Nanobody substitutions against an Olivibacter domesticus lipocalin-like domain

The target was a lipocalin-like domain from Olivibacter domesticus. Its binding site lay mostly across beta strands, with a few loop residues contributing.

Target sequence: MFETKNIMLKYLQVTALFLVFTSCGKDEIEHQNGYAPSYAELAGKWYTTKIKIGDKFTTNIDSCNLTSYLQFETQGQYADENQCTGLGFIGRFTLDNNIITCTDNRGIVTYKVLHFKDDDAIFYKTNFDGAETEFQIERR

Starting nanobody: QVQLQESGGGLVQAGGSLRLSCAASGNTYDIKVLGWYRQAPGKEREFVAAINSNGRTEYADSVKGRFTISRDNAKNTVYLQMNSLKPEDTAVYYCASNFGDYWGQGTQVTVSS

Predicted structure:
Amino acid sequence: MFETKNIMLKYLQVTALFLVFTSCGKDEIEHQNGYAPSYAELAGKWYTTKIKIGDKFTTNIDSCNLTSYLQFETQGQYADENQCTGLGFIGRFTLDNNIITCTDNRGIVTYKVLHFKDDDAIFYKTNFDGAETEFQIERR
Amino acid sequence: QVQLQESGGGLVQAGGSLRLSCAASGNTYDIKVLGWYRQAPGKEREFVAAINSNGRTEYADSVKGRFTISRDNAKNTVYLQMNSLKPEDTAVYYCASNFGDYWGQGTQVTVSS
């Protein structure tokens, strides 16, 4: 039971009063705009495995980036530990559909969840200074 | 492989102060965040405060302005200065590393009216 975007073109206006798609069974990928994790599903430490450069994901990144992580906790705590700089940030986050909004002393950083399956995900990050980066990321 | 040992709990009158300490030992090189949680009888354990290795802090709304977390990185020790204590602050206070990788055994704080 899925509607196309055209439809509803929505006028449907984001009136999220109903929810409402084309089936290929129960494939999570058929979510039109990506998967919306719960707080429990998101909880944990997530490590970057690849970064997108141009239109391709690559593992050609500094090794310190491979040990850097994002951490989310069920009560809304958030940490961003950058092993390349040695600087960590902690703060709070909220979830709205597939958008993770993190706030720390730098400002607001958002992560749009583009893919999420078990312990693997793809996040599209918009940093507090507007820089945008897409990552493949793994919970460990 | 990490041990966390709390100290400093006790009985105090409302409006008073206590200072909790938590010393981390063992394989501490991966500890990036040290923090405090608390659990009152019949309640879920709740986040209180956290501090990371470069001094950034986060607090639960219920304690902001009254509690101060600090850290001595050379000693892998975290402190919680609790001022203006209220009876509703009565709980077992737990030290935790990295938001729950390891936990201490807890120290009782009792605030009498």

All structures and binding effects described here were computed, not measured. Residues are numbered sequentially along each chain, without an antibody numbering scheme.

The site comprised strand residues Lys45, Tyr69, Gln71, Glu73, Gln77, Ala79, Glu81 and Gly86 through Arg92, plus loop residues Gln75, Gln83 and Asn105. The starting binder's CDR1 met target Glu81, its CDR2 lay along Leu87 to Arg92, its CDR3 reached Lys45, Gln71, Glu73 and Gln77, and its framework met Gln75 and Gln77. Each variant was built on and compared with the reference, the best design up to that point.

For K32I, in CDR1, the bottom line was far poorer predicted binding. Binder Lys32 had rested against target Glu81, and with isoleucine no reliable complex could be modelled. A long, positive side chain plausibly suited that acidic neighbor better than a branched hydrocarbon. The starting design remained the reference.

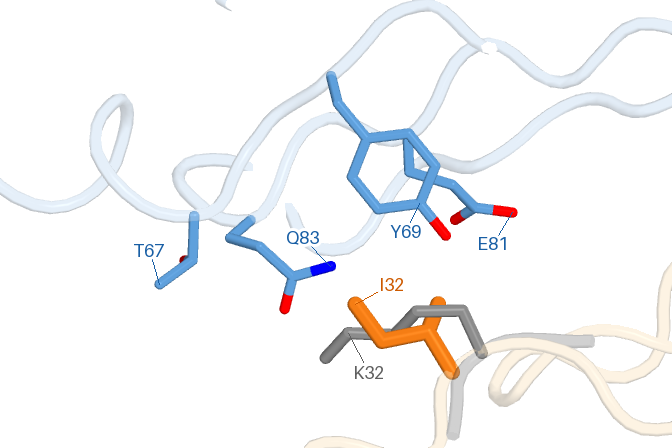
K32I near target Tyr69, Glu81 and Gln83, with the old side chain gray, the new one orange and target residues blue. Here and below, any dashes link polar atoms that lie close in one sampled model; a bond that most other predictions lack is treated as absent in the text.

After N54Q/R56N, in CDR2, predicted affinity was higher. Binder Gln54 lay against target Leu87 and hydrogen-bonded to the Gly88 backbone, just as Asn54 had. Asn56, like the arginine before it, only grazed target Gly88, Phe89, Ile90 and Asn105. These unchanged contacts did not explain the gain, and neither substitution could be credited alone. Both were carried forward.

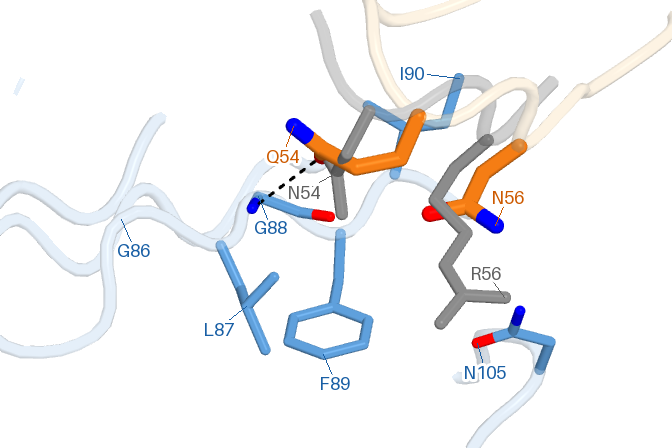
N54Q/R56N beside target Gly86 through Ile90 and Asn105.

Modelling N56D suggested better binding. Binder Asn56 had only brushed the target, whereas aspartate formed a hydrogen bond with target Asn105. A carboxylate is a good acceptor for an amide's NH groups, which may have contributed here. This variant became the reference.

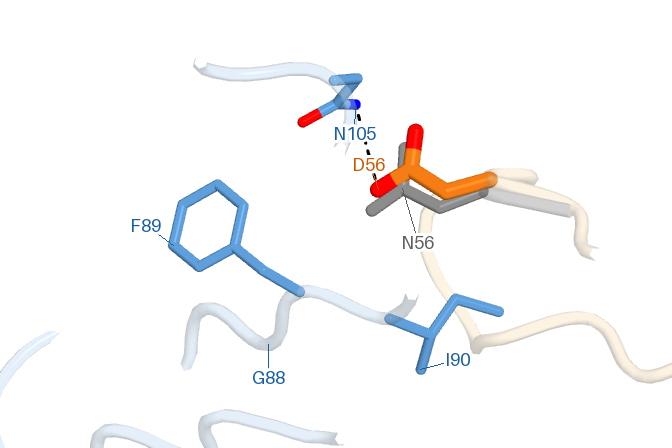
N56D with target Gly88, Phe89, Ile90 and Asn105.

D56L, placed in that reference, appeared inconsequential for predicted binding. Leucine gave up the hydrogen bond and instead lay against target Phe89 and Asn105, while binder Glu58 gained contact with target Ile90. Nonpolar contact may have made up for the lost bond, suggesting that the position accepted more than one chemistry. Asp56 was kept.

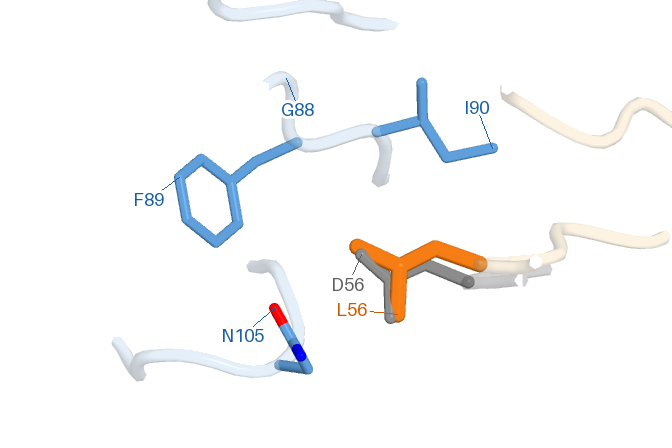
D56L alongside target Phe89 and Asn105.

K32I, made this time in the current reference, was predicted to bind far less tightly. In this model binder Ile32 still touched target Glu81, as lysine had. Proximity alone was therefore not enough, and the likely missing ingredient was lysine's charge or its flexible reach. Lys32 stayed.

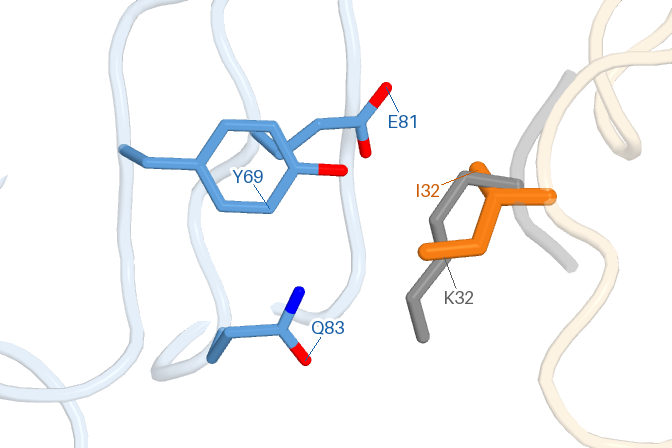
K32I with target Tyr69, Glu81 and Gln83.

The binder with T57M, in CDR2, was comparable to the reference in predicted binding. Threonine and methionine both made only glancing contact with target Ile90, so the longer, more hydrophobic side chain apparently found little extra surface to cover. Thr57 was retained.

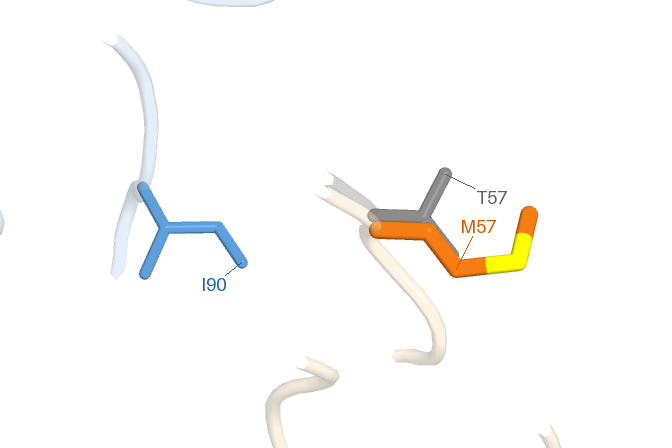
T57M next to target Ile90.

N52K, also in CDR2, came down to much poorer predicted binding. Binder Asn52 had hydrogen-bonded to the backbone of target Gly88 and rested against Ile90, while the lysine variant gave no dependable model of the complex. A short amide can fit close to an exposed backbone, where lysine was probably too long or its charge poorly accommodated. The substitution was dropped.

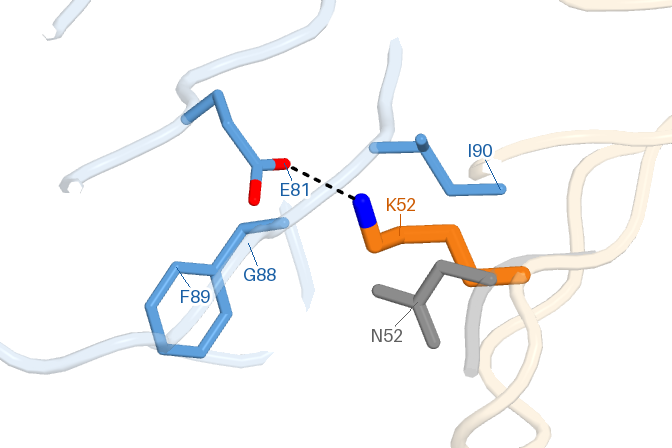
N52K near target Glu81, Gly88, Phe89 and Ile90.

With I51V/N98L, computed affinity was far lower. Binder Ile51, in CDR2, had only skimmed target Ile90, while Asn98, in CDR3, had a backbone hydrogen bond with target Gln71. The variant could not be placed on the target with any certainty. Putting leucine beside a polar patch was a plausible cause, but trimming Ile51 might also have disturbed CDR2, and the two effects were not separated. Neither substitution was kept.

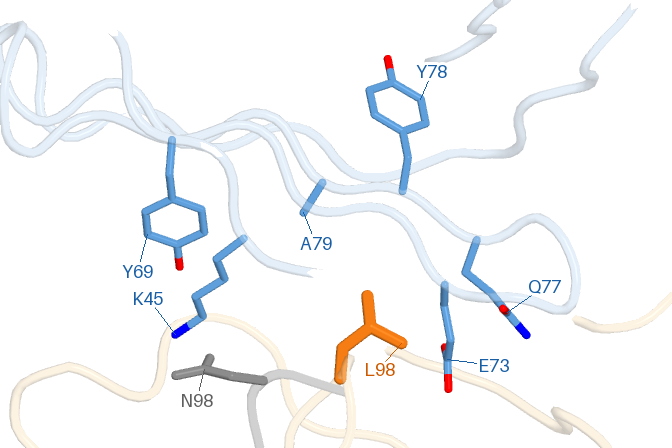
N98L among target Lys45, Tyr69, Glu73, Gln77 and Ala79.

The calculation for E58L, in CDR2, pointed to better binding. Binder Glu58 had lain over target Gly91 and Arg92 and formed a salt bridge with the arginine. Leucine gave up that bridge, kept contact with both residues and also reached target Gln77. Covering the glycine and the hydrocarbon portions of its neighbors seemed to be worth more than the charge pair. This variant became the reference.

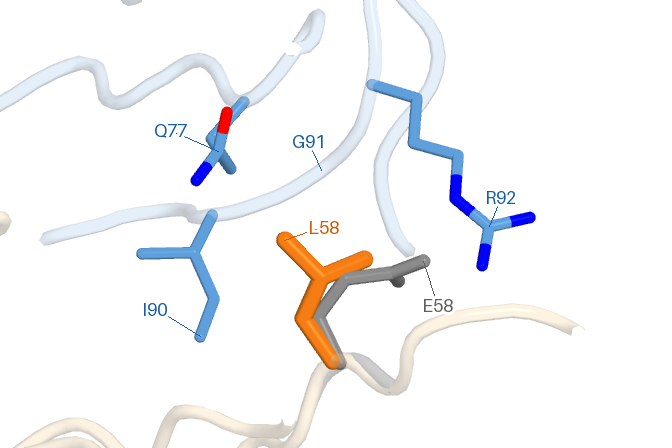
E58L with target Gln77, Ile90, Gly91 and Arg92, the old binder superimposed on the new complex.

D56K/L58E looked strongly unfavorable to binding in the model. Binder Lys56 touched target Asn105 without the hydrogen bond that aspartate had made. Glu58 lay against target Ile90, Gly91 and Arg92 but missed Gln77. A new hydrogen bond from binder Gln54 to the target Gly86 backbone did not compensate. Undoing E58L probably explained part of the loss, and the lysine's share was not isolated. The reference stood.

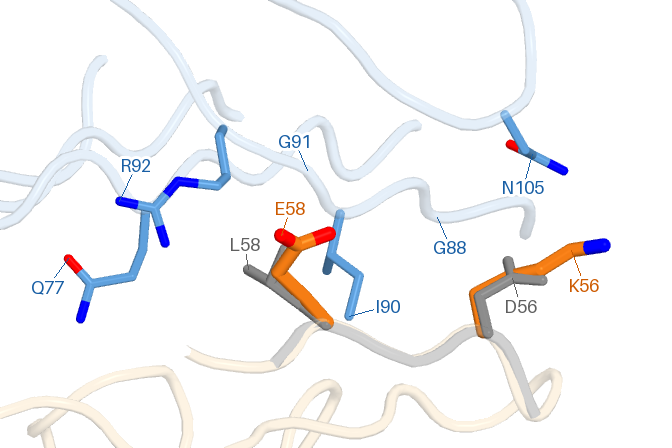
D56K/L58E with target Gln77, Ile90, Gly91, Arg92 and Asn105.

The L58Y variant was expected to bind less tightly than the reference. Tyrosine kept contact with target Gly91 and Arg92 but met Ile90 in place of Gln77, and binder Tyr59 lost its backbone hydrogen bond with target Arg92. The large, rigid ring may have shifted this stretch of CDR2. Leu58 remained.

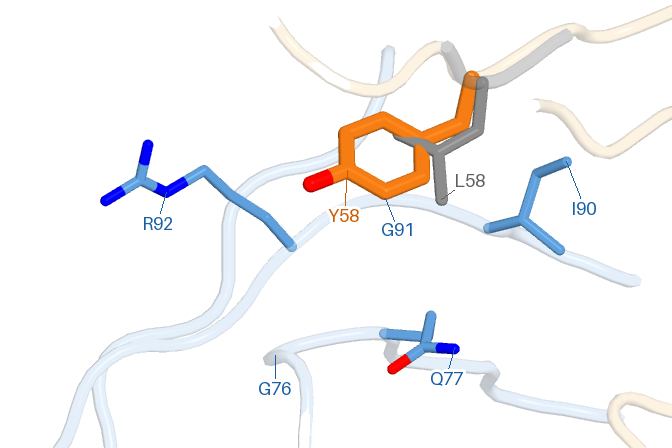
L58Y beside target Gln77, Ile90, Gly91 and Arg92.

The binder carrying Y102F, in CDR3, roughly matched the reference in predicted affinity. Neither aromatic side chain made lasting contact with the target, so the hydroxyl group apparently contributed little to the interface. Tyr102 was left in place.

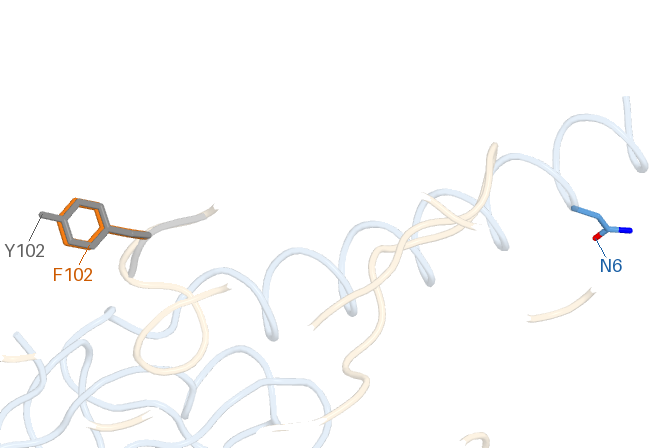
Y102F with target Asn6.

The net result of L58A was poorer predicted binding. Of leucine's partners, target Gln77, Gly91 and Arg92, alanine touched only the glycine. Binder Phe47 gained contact with target Gln75, but CDR3 loosened: Asn98 lost its backbone hydrogen bond with target Gln71, Phe99 its contact with Ile90, and Asp101 its salt bridge with Lys45. Leucine's bulk may thus have helped seat the whole nanobody, and it was retained.

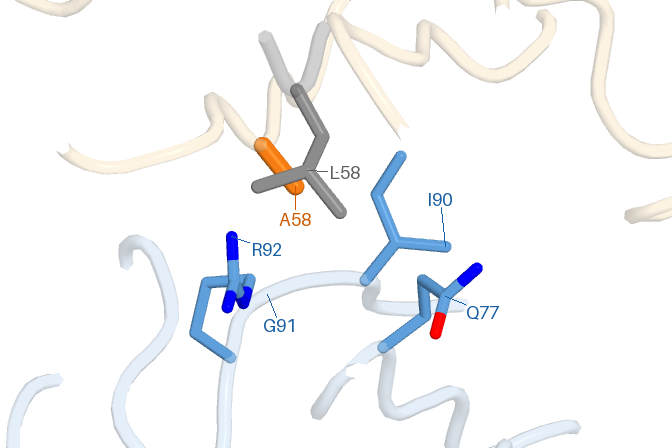
L58A with target Gln77, Ile90, Gly91 and Arg92.

After V33N/T57F, modelled affinity was about the same. In the binder's CDR1, Asn33 only brushed target Glu81 and Ile90, as valine had, and Phe57 stayed as marginal to Ile90 as threonine. Both positions seemed tolerant, although opposing effects could not be excluded. Neither substitution was adopted.

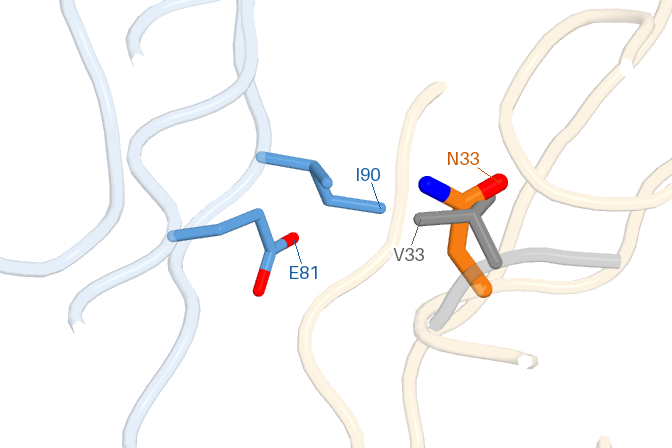
V33N near target Glu81 and Ile90.

Evaluating V33I suggested essentially unchanged binding. The extra carbon turned valine's slight contact with target Ile90 into a firmer one, but binder Phe99 lost its own contact with that residue. One hydrophobic contact seemed simply to have replaced another. Val33 stayed.

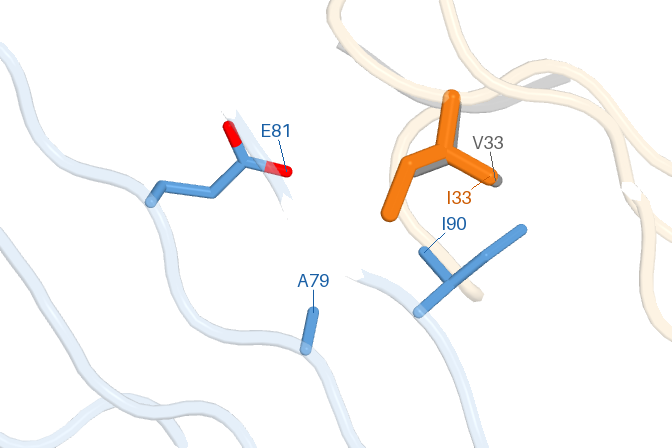
V33I with target Ala79, Glu81 and Ile90.

D101R, in CDR3, was predicted to be unfavorable to binding. Binder Asp101 had formed a salt bridge with target Lys45, whereas arginine found no stable partner, and the backbone hydrogen bond between binder Asn98 and target Gln71 also disappeared. Reversing the charge probably replaced attraction to the lysine with repulsion. Asp101 was kept.

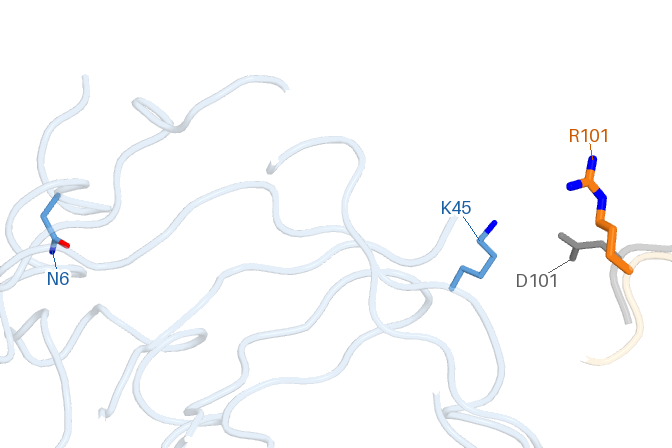
D101R with target Asn6 and Lys45.

The D56S variant was computed to bind about as tightly as the reference. Serine lost the hydrogen bond with target Asn105 and only grazed that residue and Ile90, while binder Gln54 gained a hydrogen bond to the target Gly86 backbone. As with leucine, the Asn105 bond proved dispensable, so it may not have fully explained aspartate's earlier advantage over asparagine. The reference was unchanged.

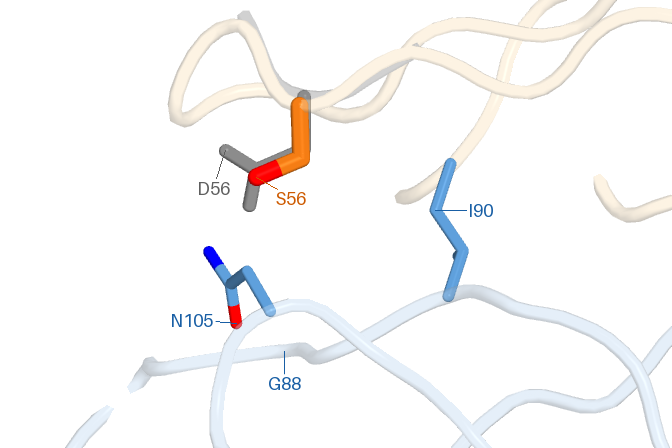
D56S near target Gly88, Ile90 and Asn105.

The binder with L58N was a weaker predicted hit than the reference. Asparagine still met target Gly91 and Arg92 but did not reach Gln77, and binder Tyr59 lost its backbone hydrogen bond with Arg92. Because asparagine is broadly similar to leucine in shape, the result suggested that nonpolar character mattered as well as size. The substitution was not kept.

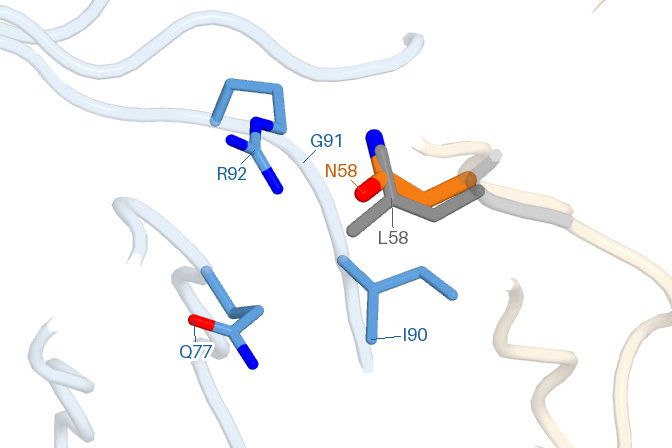
L58N with target Gln77, Ile90, Gly91 and Arg92.

The best design overall carried N54Q/R56D/E58L relative to the start, all in CDR2. It was predicted to bind far better than the starting nanobody, and its interface was modelled with confidence. Target Arg92 still had an acidic partner in this complex, the binder's framework residue Asp61.

Final nanobody: QVQLQESGGGLVQAGGSLRLSCAASGNTYDIKVLGWYRQAPGKEREFVAAINSQGDTLYADSVKGRFTISRDNAKNTVYLQMNSLKPEDTAVYYCASNFGDYWGQGTQVTVSS

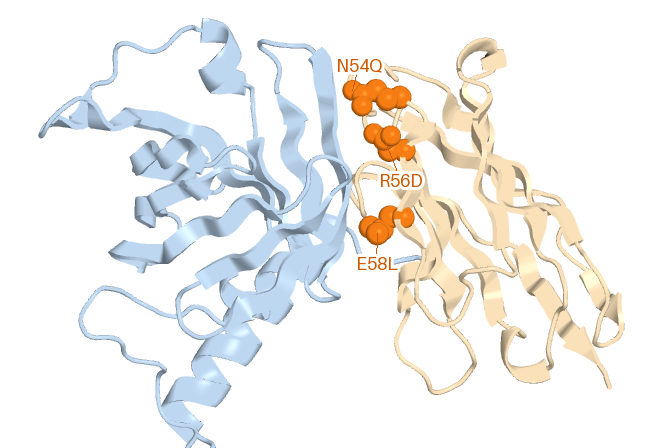
The final complex, with the target pale blue, the binder pale orange and side chains that differ from the start shown as orange spheres.

Taken together, the predictions favored a medium-sized aliphatic side chain at binder position 58, spanning target Gln77, Gly91 and Arg92. Leucine was the only residue tried there that reached Gln77, and glutamate, tyrosine, alanine and asparagine all fared worse. They also favored charges that complemented the target, with binder Lys32 facing Glu81 and Asp101 facing Lys45. Along the target's Gly88 backbone, the preferred design had amides at binder positions 52 and 54. Position 56 did about equally well with aspartate, leucine or serine, and less well with asparagine.

Binder Arg45, Phe47, Tyr59, Asp61 and Phe99 supported the modelled interface but were never varied, and Asn98 was changed only in combination. The substitutions tried at positions 33, 57 and 102 made little difference. The predictions argued most strongly against isoleucine at 32, lysine at 52 and the pairs I51V/N98L and D56K/L58E, and also against arginine at 101.